Interviewer: The target is a DUF3168 domain-containing protein from Thermoactinomycetaceae.

Target sequence: MINIKPIVYQALGNNQALISIVGDRIDYLKSSSNDLPRITFFEVNNVDGDYVDDQAQSGRVSVQVSIWCGDATHLTPIIQEVNNTMKEIGFYRTSSVDLYENDTQIYHKALRYSAKFNL

Starting nanobody, numbered sequentially along the chain: QVQLQESGGGLVQAGGSLRLSCAASGSTFNLRGMGWYRQAPGKQRELVAHSYSSGLILYADSVKGRFTISRDNAKNTVYLQMNSLKPEDTAVYYCNALIRRSEEDFVFYWGQGTQVTVSS

Folding the sequences together gives this model.
Amino acid sequence: MINIKPIVYQALGNNQALISIVGDRIDYLKSSSNDLPRITFFEVNNVDGDYVDDQAQSGRVSVQVSIWCGDATHLTPIIQEVNNTMKEIGFYRTSSVDLYENDTQIYHKALRYSAKFNL
Amino acid sequence: QVQLQESGGGLVQAGGSLRLSCAASGSTFNLRGMGWYRQAPGKQRELVAHSYSSGLILYADSVKGRFTISRDNAKNTVYLQMNSLKPEDTAVYYCNALIRRSEEDFVFYWGQGTQVTVSS
Repeated sequence: MINIKPIVYQALGNNQALISIVGDRIDYLKSSSNDLPRITFFEVNNVDGDYVDDQAQSGRVSVQVSIWCGDATHLTPIIQEVNNTMKEIGFYRTSSVDLYENDTQIYHKALRYSAKFNL
Repeated sequence: QVQLQESGGGLVQAGGSLRLSCAASGSTFNLRGMGWYRQAPGKQRELVAHSYSSGLILYADSVKGRFTISRDNAKNTVYLQMNSLKPEDTAVYYCNALIRRSEEDFVFYWGQGTQVTVSS
């Protein structure tokens, strides 16, 4: 399957509206800084997900983009720019989950995206 | 359906150049991007370069400054000019096309691949 790291990383980094909010705080797998707001992303799975009749016709790659923010009211513009960028590079959103980290008092918005590949 | 036809691969000495071409045919009016990936034996298929209809162009860090992607939109054809080739560039190079089938349905199509071998 494909390595999604350079695709997602470079696409997010080319969105100037997003960068104006999060700066260079976009990391693969784990954050390099505790500063907020920040973004991490990682691959969730690579599976055959779409069957036609009795044959797999495509594969699917799923990515999570996590937004970490101390103030929930700042999430909306970040979410919108992430969605715009992921759609541009062929990933559509499949879920959106709000989480709150009680230990650190940080909002975590987990956005999941999928792309389909013809097999 | 979309069909992708690659050409231009081959054997070349280190420091040399090659130009890959890939033409898309079939249902291409919703073509949103074309690009190139490569795969060496035992490794993941990785981005080389991709040109999106938005104007966004992505390159792998390992090829920046050496490879240039370009498109001829009238022919639905993408090109990859590969200069200053290194043995590490040896791989099968796959053409890739991004097609929007509906507002929320995007699919990447793969070509059959073309071998590029760079000898020292």

Designer: Every structure and outcome here is a prediction, with no affinity measurement behind it.

Interviewer: The first round is Asp105→Ser in the binder's CDR3. The aspartate forms a salt bridge with target Lys116.

Designer: Predicted binding is about the same, so the starting design remains the incumbent. Serine makes no steady contact, which suggests the salt bridge contributes little.

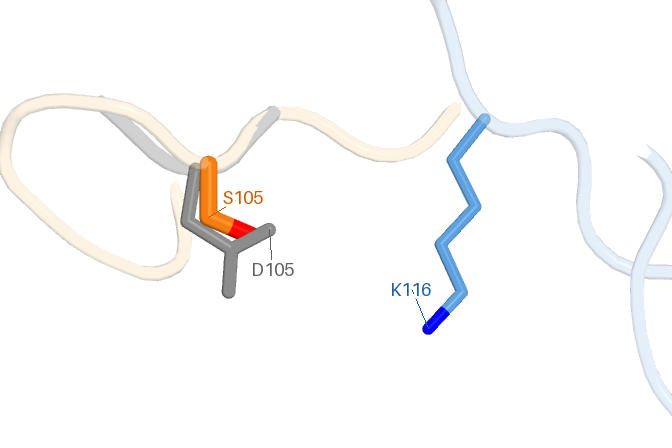
Asp105→Ser near Lys116, with the old side chain gray, the new one orange and target residues blue. In every panel, a dashed line is a polar contact in that particular model; the description keeps to bonds found in a majority of the models.

Interviewer: What about Val107→Phe, also in CDR3? The valine touches only target Lys116.

Designer: Predicted binding is stronger, and this becomes the incumbent. The ring lies against target Ser58, Lys116, Phe117 and Asn118, probably covering strand surface that valine is too short to reach.

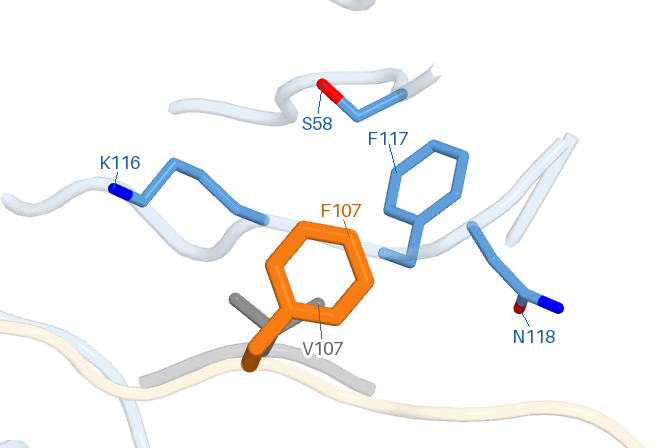
Val107→Phe with target Ser58, Lys116, Phe117 and Asn118.

Interviewer: Next is Leu56→Arg + Leu98→Tyr. In CDR2, Leu56 rests on target Asn14 and Glu88; in CDR3, Leu98 meets target Ile89 and Gly90.

Designer: Predicted binding is far weaker, and no reliable complex emerges. Larger, more polar side chains may not fit where the leucines sit, but either change could be responsible.

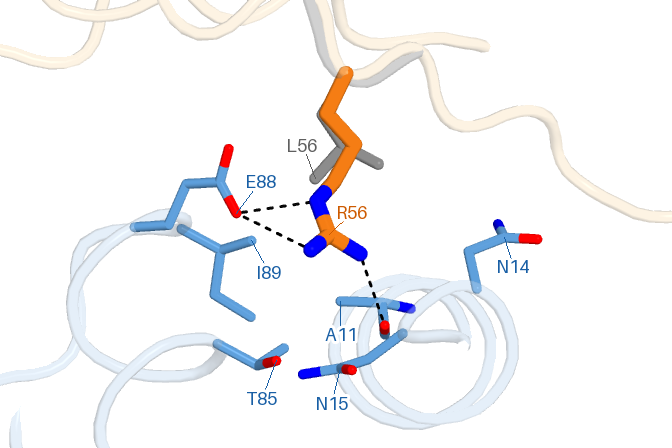
Leu56→Arg amid target Ala11, Asn14, Asn15, Thr85, Glu88 and Ile89.

Interviewer: And Tyr52→Asp + Phe106→Tyr? CDR2's Tyr52 leans on target Ile89, and CDR3's Phe106 on target Lys87 and Gly90.

Designer: The pair gives far weaker predicted binding, with no trustworthy placement of the nanobody. Swapping a ring for a charge beside an isoleucine looks costly, though the two effects can't be separated.

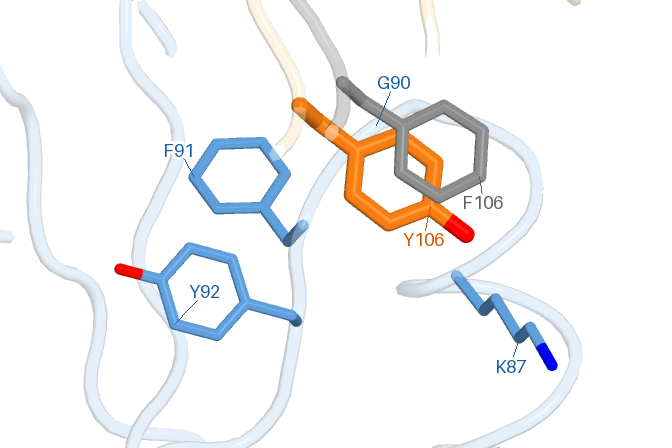
Phe106→Tyr near target Lys87, Gly90, Phe91 and Tyr92.

Interviewer: Tyr59→Ile is in CDR2, where the tyrosine only grazes target Gln10.

Designer: Binding is predicted to be stronger, so the change is kept. Ile59 hydrogen-bonds to Gln10 through its backbone, while framework Tyr37 and Glu46 engage target Ile7 and Asn3. A few other contacts fade, so the gain may reflect a small shift in how the nanobody sits.

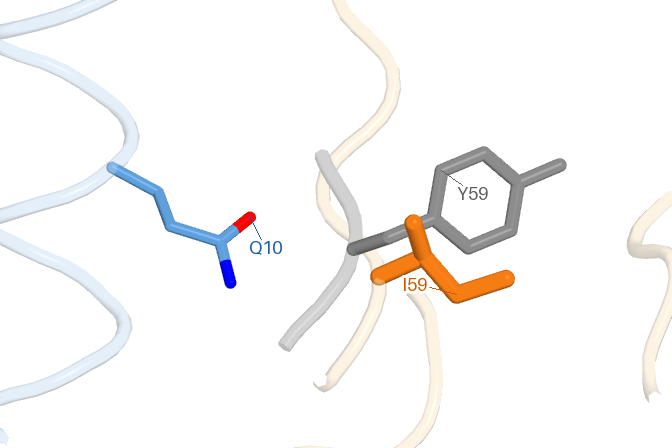
Tyr59→Ile beside target Gln10.

Interviewer: Then Leu58→Ile + Tyr109→Glu. CDR2's Leu58 covers target Ile7, Gln10 and Ala11, and CDR3's Tyr109 brushes target Asn118.

Designer: Predicted binding is far weaker than the incumbent's. Ile58 keeps the same partners and Glu109 hydrogen-bonds to Asn118, but framework Arg45 loses its backbone bonds to target Met1 and Asn3. That loss may matter, though I can't assign it to either change.

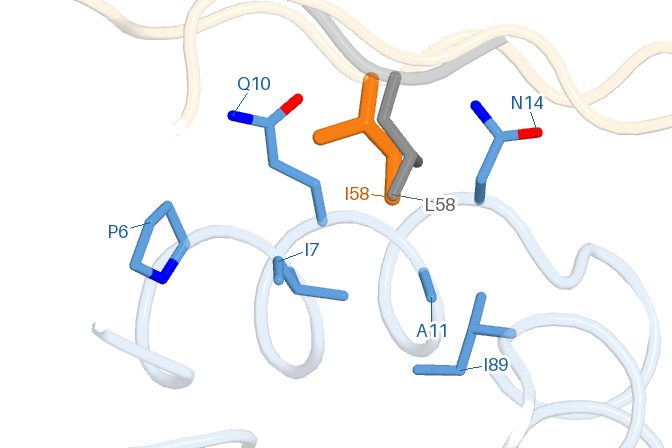
Leu58→Ile among target Pro6, Ile7, Gln10, Ala11, Asn14 and Ile89.

Interviewer: How about Tyr109→Asn alone, replacing that light touch on target Asn118?

Designer: That weakens predicted binding. Asn109 also hydrogen-bonds to Asn118, but framework Glu46 lets go of target Asn3. The tyrosine may support the binder's shape in a way that a new hydrogen bond doesn't replace.

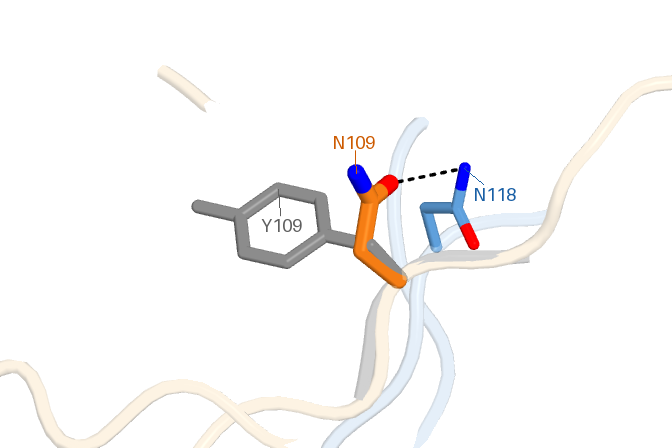
Tyr109→Asn beside target Asn118.

Interviewer: Arg100→Tyr alters a CDR3 residue whose positive charge sits close to that of target Lys87.

Designer: Predicted binding holds level, and the incumbent stays. Tyrosine rests against Lys87, and binder Glu103 gains a salt bridge to that lysine. Removing the like charge apparently buys little.

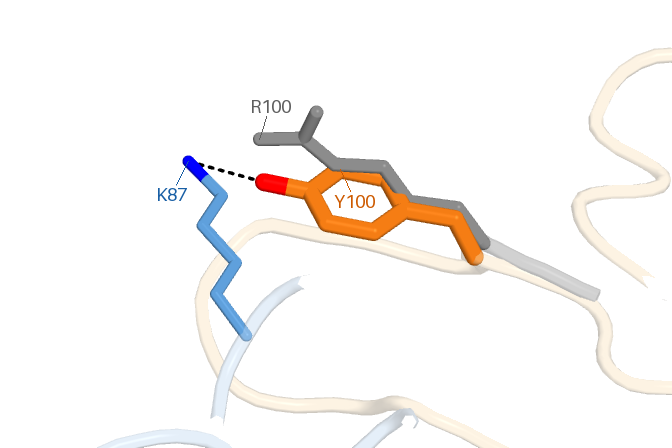
Arg100→Tyr beside target Lys87.

Interviewer: What does Ser54→Phe do? This CDR2 serine touches target Glu88 and hydrogen-bonds to it.

Designer: It makes predicted binding far weaker. The ring still touches Glu88 but can't supply the hydrogen bond, and binder Leu56 loses contact with that glutamate. The spot seems to suit a small hydrogen-bond donor.

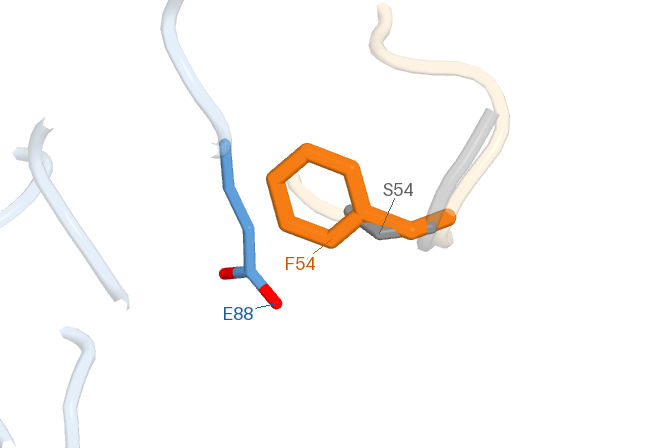
Ser54→Phe beside target Glu88.

Interviewer: Now Phe108→Tyr in CDR3. The ring contacts target Gly90, Ala115 and Phe117, and its backbone pairs with target Lys116 and Asn118.

Designer: The prediction is weaker binding. Tyrosine keeps the backbone pairing and Phe117, reaches target Ile2 and hydrogen-bonds to the backbone of target Ile89. However, it leaves Gly90 and Ala115, and binder Arg45 loses its backbone bonds. The longer side chain may nudge the framework out of position.

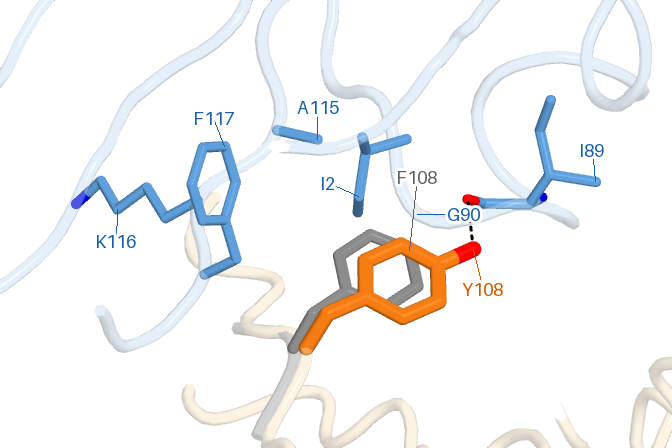
Phe108→Tyr among target Ile2, Ile89, Gly90, Ala115, Lys116 and Phe117.

Interviewer: Take Tyr52→Arg by itself, where the ring lies against target Ile89.

Designer: Far weaker binding is predicted, without a dependable binding arrangement. A flexible, charged side chain is probably a poor substitute for a ring on that hydrophobic surface.

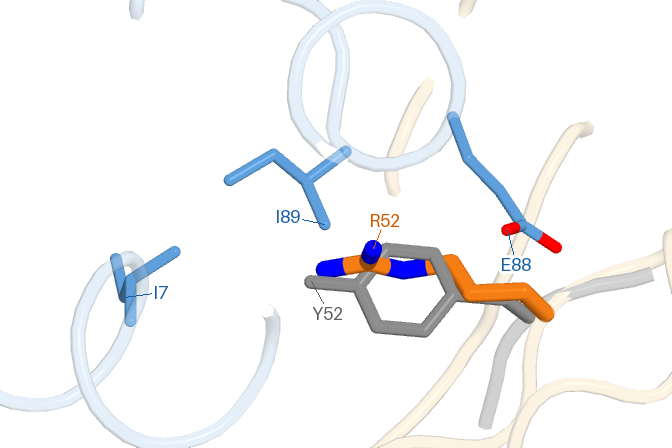
Tyr52→Arg near target Ile7, Glu88 and Ile89.

Interviewer: And Ile59→Asn? The isoleucine's backbone bonds to target Gln10.

Designer: Predicted binding is essentially unchanged, so isoleucine stays. Asparagine makes the same bond, as you'd expect when the contact uses the main chain.

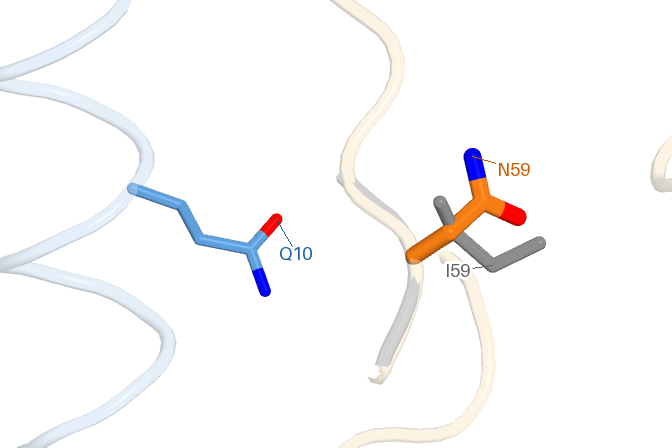
Ile59→Asn beside target Gln10.

Interviewer: Tyr52→Asn puts a neutral residue in place of the ring on target Ile89.

Designer: Here predicted binding is far weaker, and the complex is again unresolved. Charge alone therefore can't explain this position's sensitivity. All three replacements lack the aromatic ring, which is likely what matters.

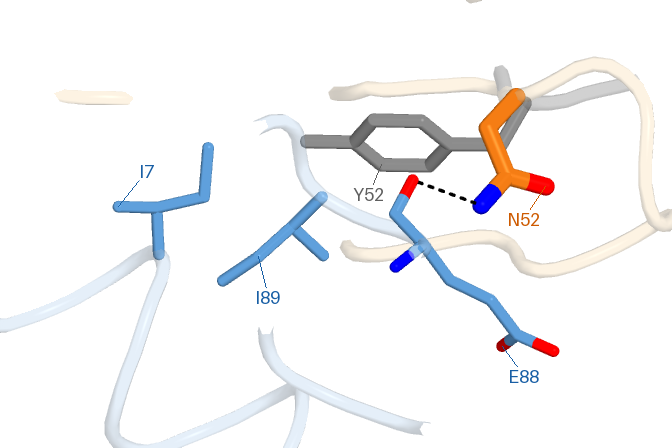
Tyr52→Asn near target Ile7, Glu88 and Ile89.

Interviewer: Consider Phe106→Pro + Phe108→His. Phe106 touches target Lys87 and Gly90. Phe108 touches target Gly90, Ala115 and Phe117, with backbone bonds to Lys116 and Asn118.

Designer: Together they give stronger predicted binding and a new incumbent. Pro106 settles against target Gly90, Phe91 and Tyr92. His108 keeps the backbone pairing and Phe117, and hydrogen-bonds to Gly90's backbone. Binder Arg100 and Glu103 now engage Lys87. Proline may stiffen the loop while histidine offers a polar group on a shorter ring than tyrosine's, but neither can be credited alone.

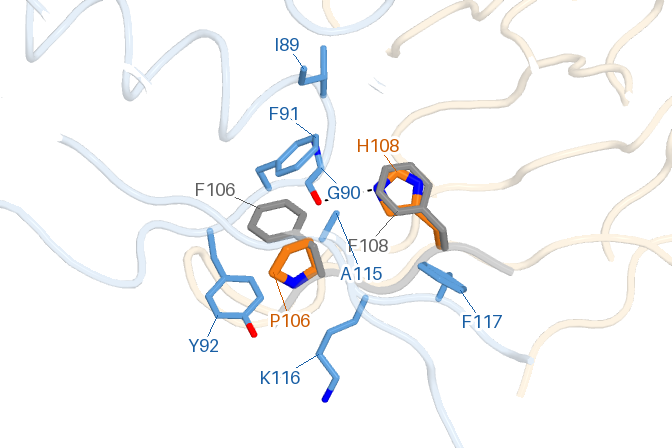
Phe106→Pro + Phe108→His with target Ile89, Gly90, Phe91, Tyr92, Ala115, Lys116 and Phe117.

Interviewer: What happens with Leu58→Gln, at the leucine covering target Ile7, Gln10 and Ala11?

Designer: Predicted binding becomes far weaker. Glutamine hydrogen-bonds to Ile7's backbone but gives up the packing. This helix face appears to need a closely fitting nonpolar side chain.

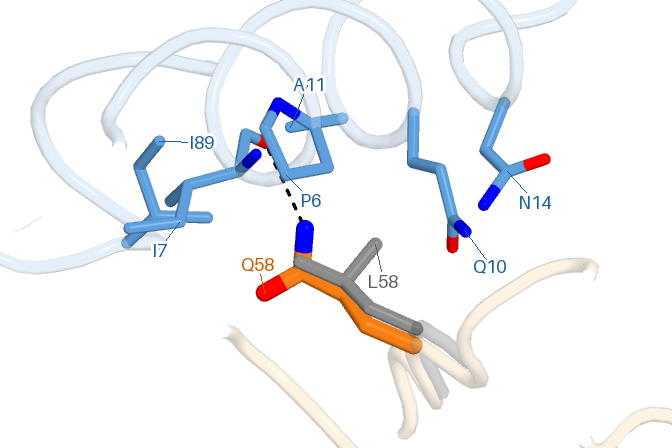
Leu58→Gln among target Pro6, Ile7, Gln10, Ala11, Asn14 and Ile89.

Interviewer: Ile59→Ala shortens the residue whose backbone bonds to target Gln10.

Designer: There is no real difference in predicted binding, and the incumbent stands. The bond survives. Since alanine and asparagine both match isoleucine, the earlier gain may have come from removing tyrosine.

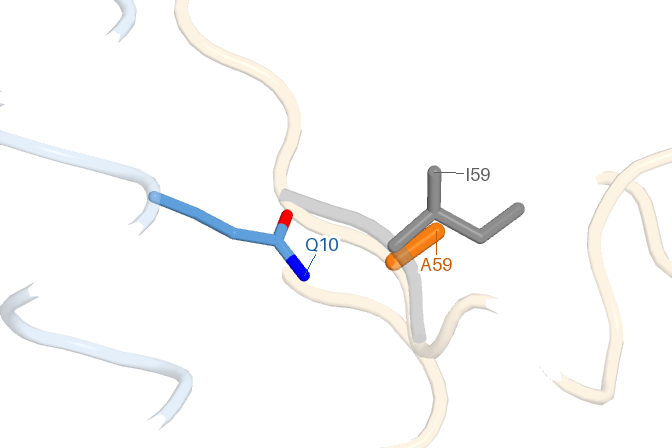
Ile59→Ala beside target Gln10.

Interviewer: And Phe107→Val? The ring spans target Ser58, Lys116, Phe117 and Asn118.

Designer: Reverting leaves predicted binding weaker. Valine reaches only Lys116, and binder Arg100 and Glu103 release target Lys87. The ring's broad coverage seems to matter in the altered loop too.

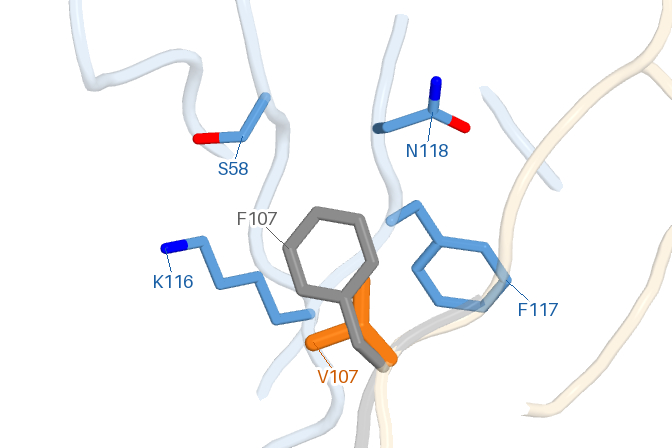
Phe107→Val with target Ser58, Lys116, Phe117 and Asn118.

Interviewer: Which design is best overall?

Designer: The one carrying Tyr59→Ile + Phe106→Pro + Val107→Phe + Phe108→His. Its predicted binding is far stronger than the starting design's, and its interface is modelled with confidence.

Final sequence: QVQLQESGGGLVQAGGSLRLSCAASGSTFNLRGMGWYRQAPGKQRELVAHSYSSGLILIADSVKGRFTISRDNAKNTVYLQMNSLKPEDTAVYYCNALIRRSEEDPFHYWGQGTQVTVSS

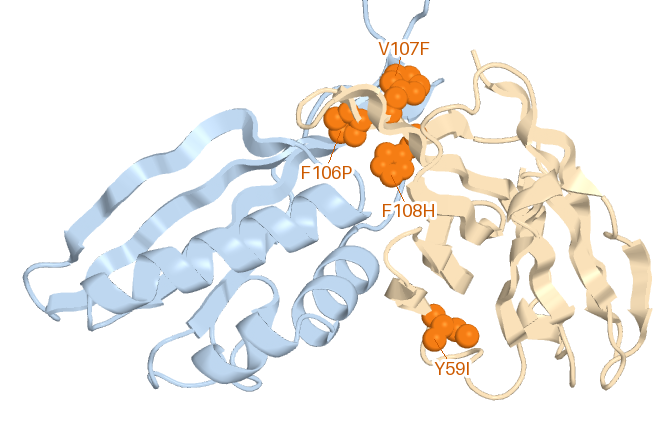
The final complex, with the target pale blue, the binder pale orange and side chains that differ from the start as orange spheres.

Interviewer: So what does this target want from a binder?

Designer: In CDR2, the predictions favor an aromatic ring at 52 against target Ile89, a small donor at 54 for target Glu88, and leucine at 58 on the target's Ile7 to Ala11 helix face. Position 59 works through its backbone and accepts several residues smaller than tyrosine.

In CDR3, they favor phenylalanine at 107 across the target strands, backbone pairing from 108 to target Lys116 and Asn118, and Pro106 with His108 around target Gly90. Framework contacts with the target's N-terminus, especially Arg45's backbone bonds, also look worth preserving, as do Tyr109 and, less certainly, Leu56 and Leu98.

They argue against the polar replacements tried at 52 and 58, a bulky ring at 54 and tyrosine at 108. Removing the charge at 100 or 105 makes little difference, and an added hydrogen bond doesn't appear to repay lost packing at 58 or a disturbed framework.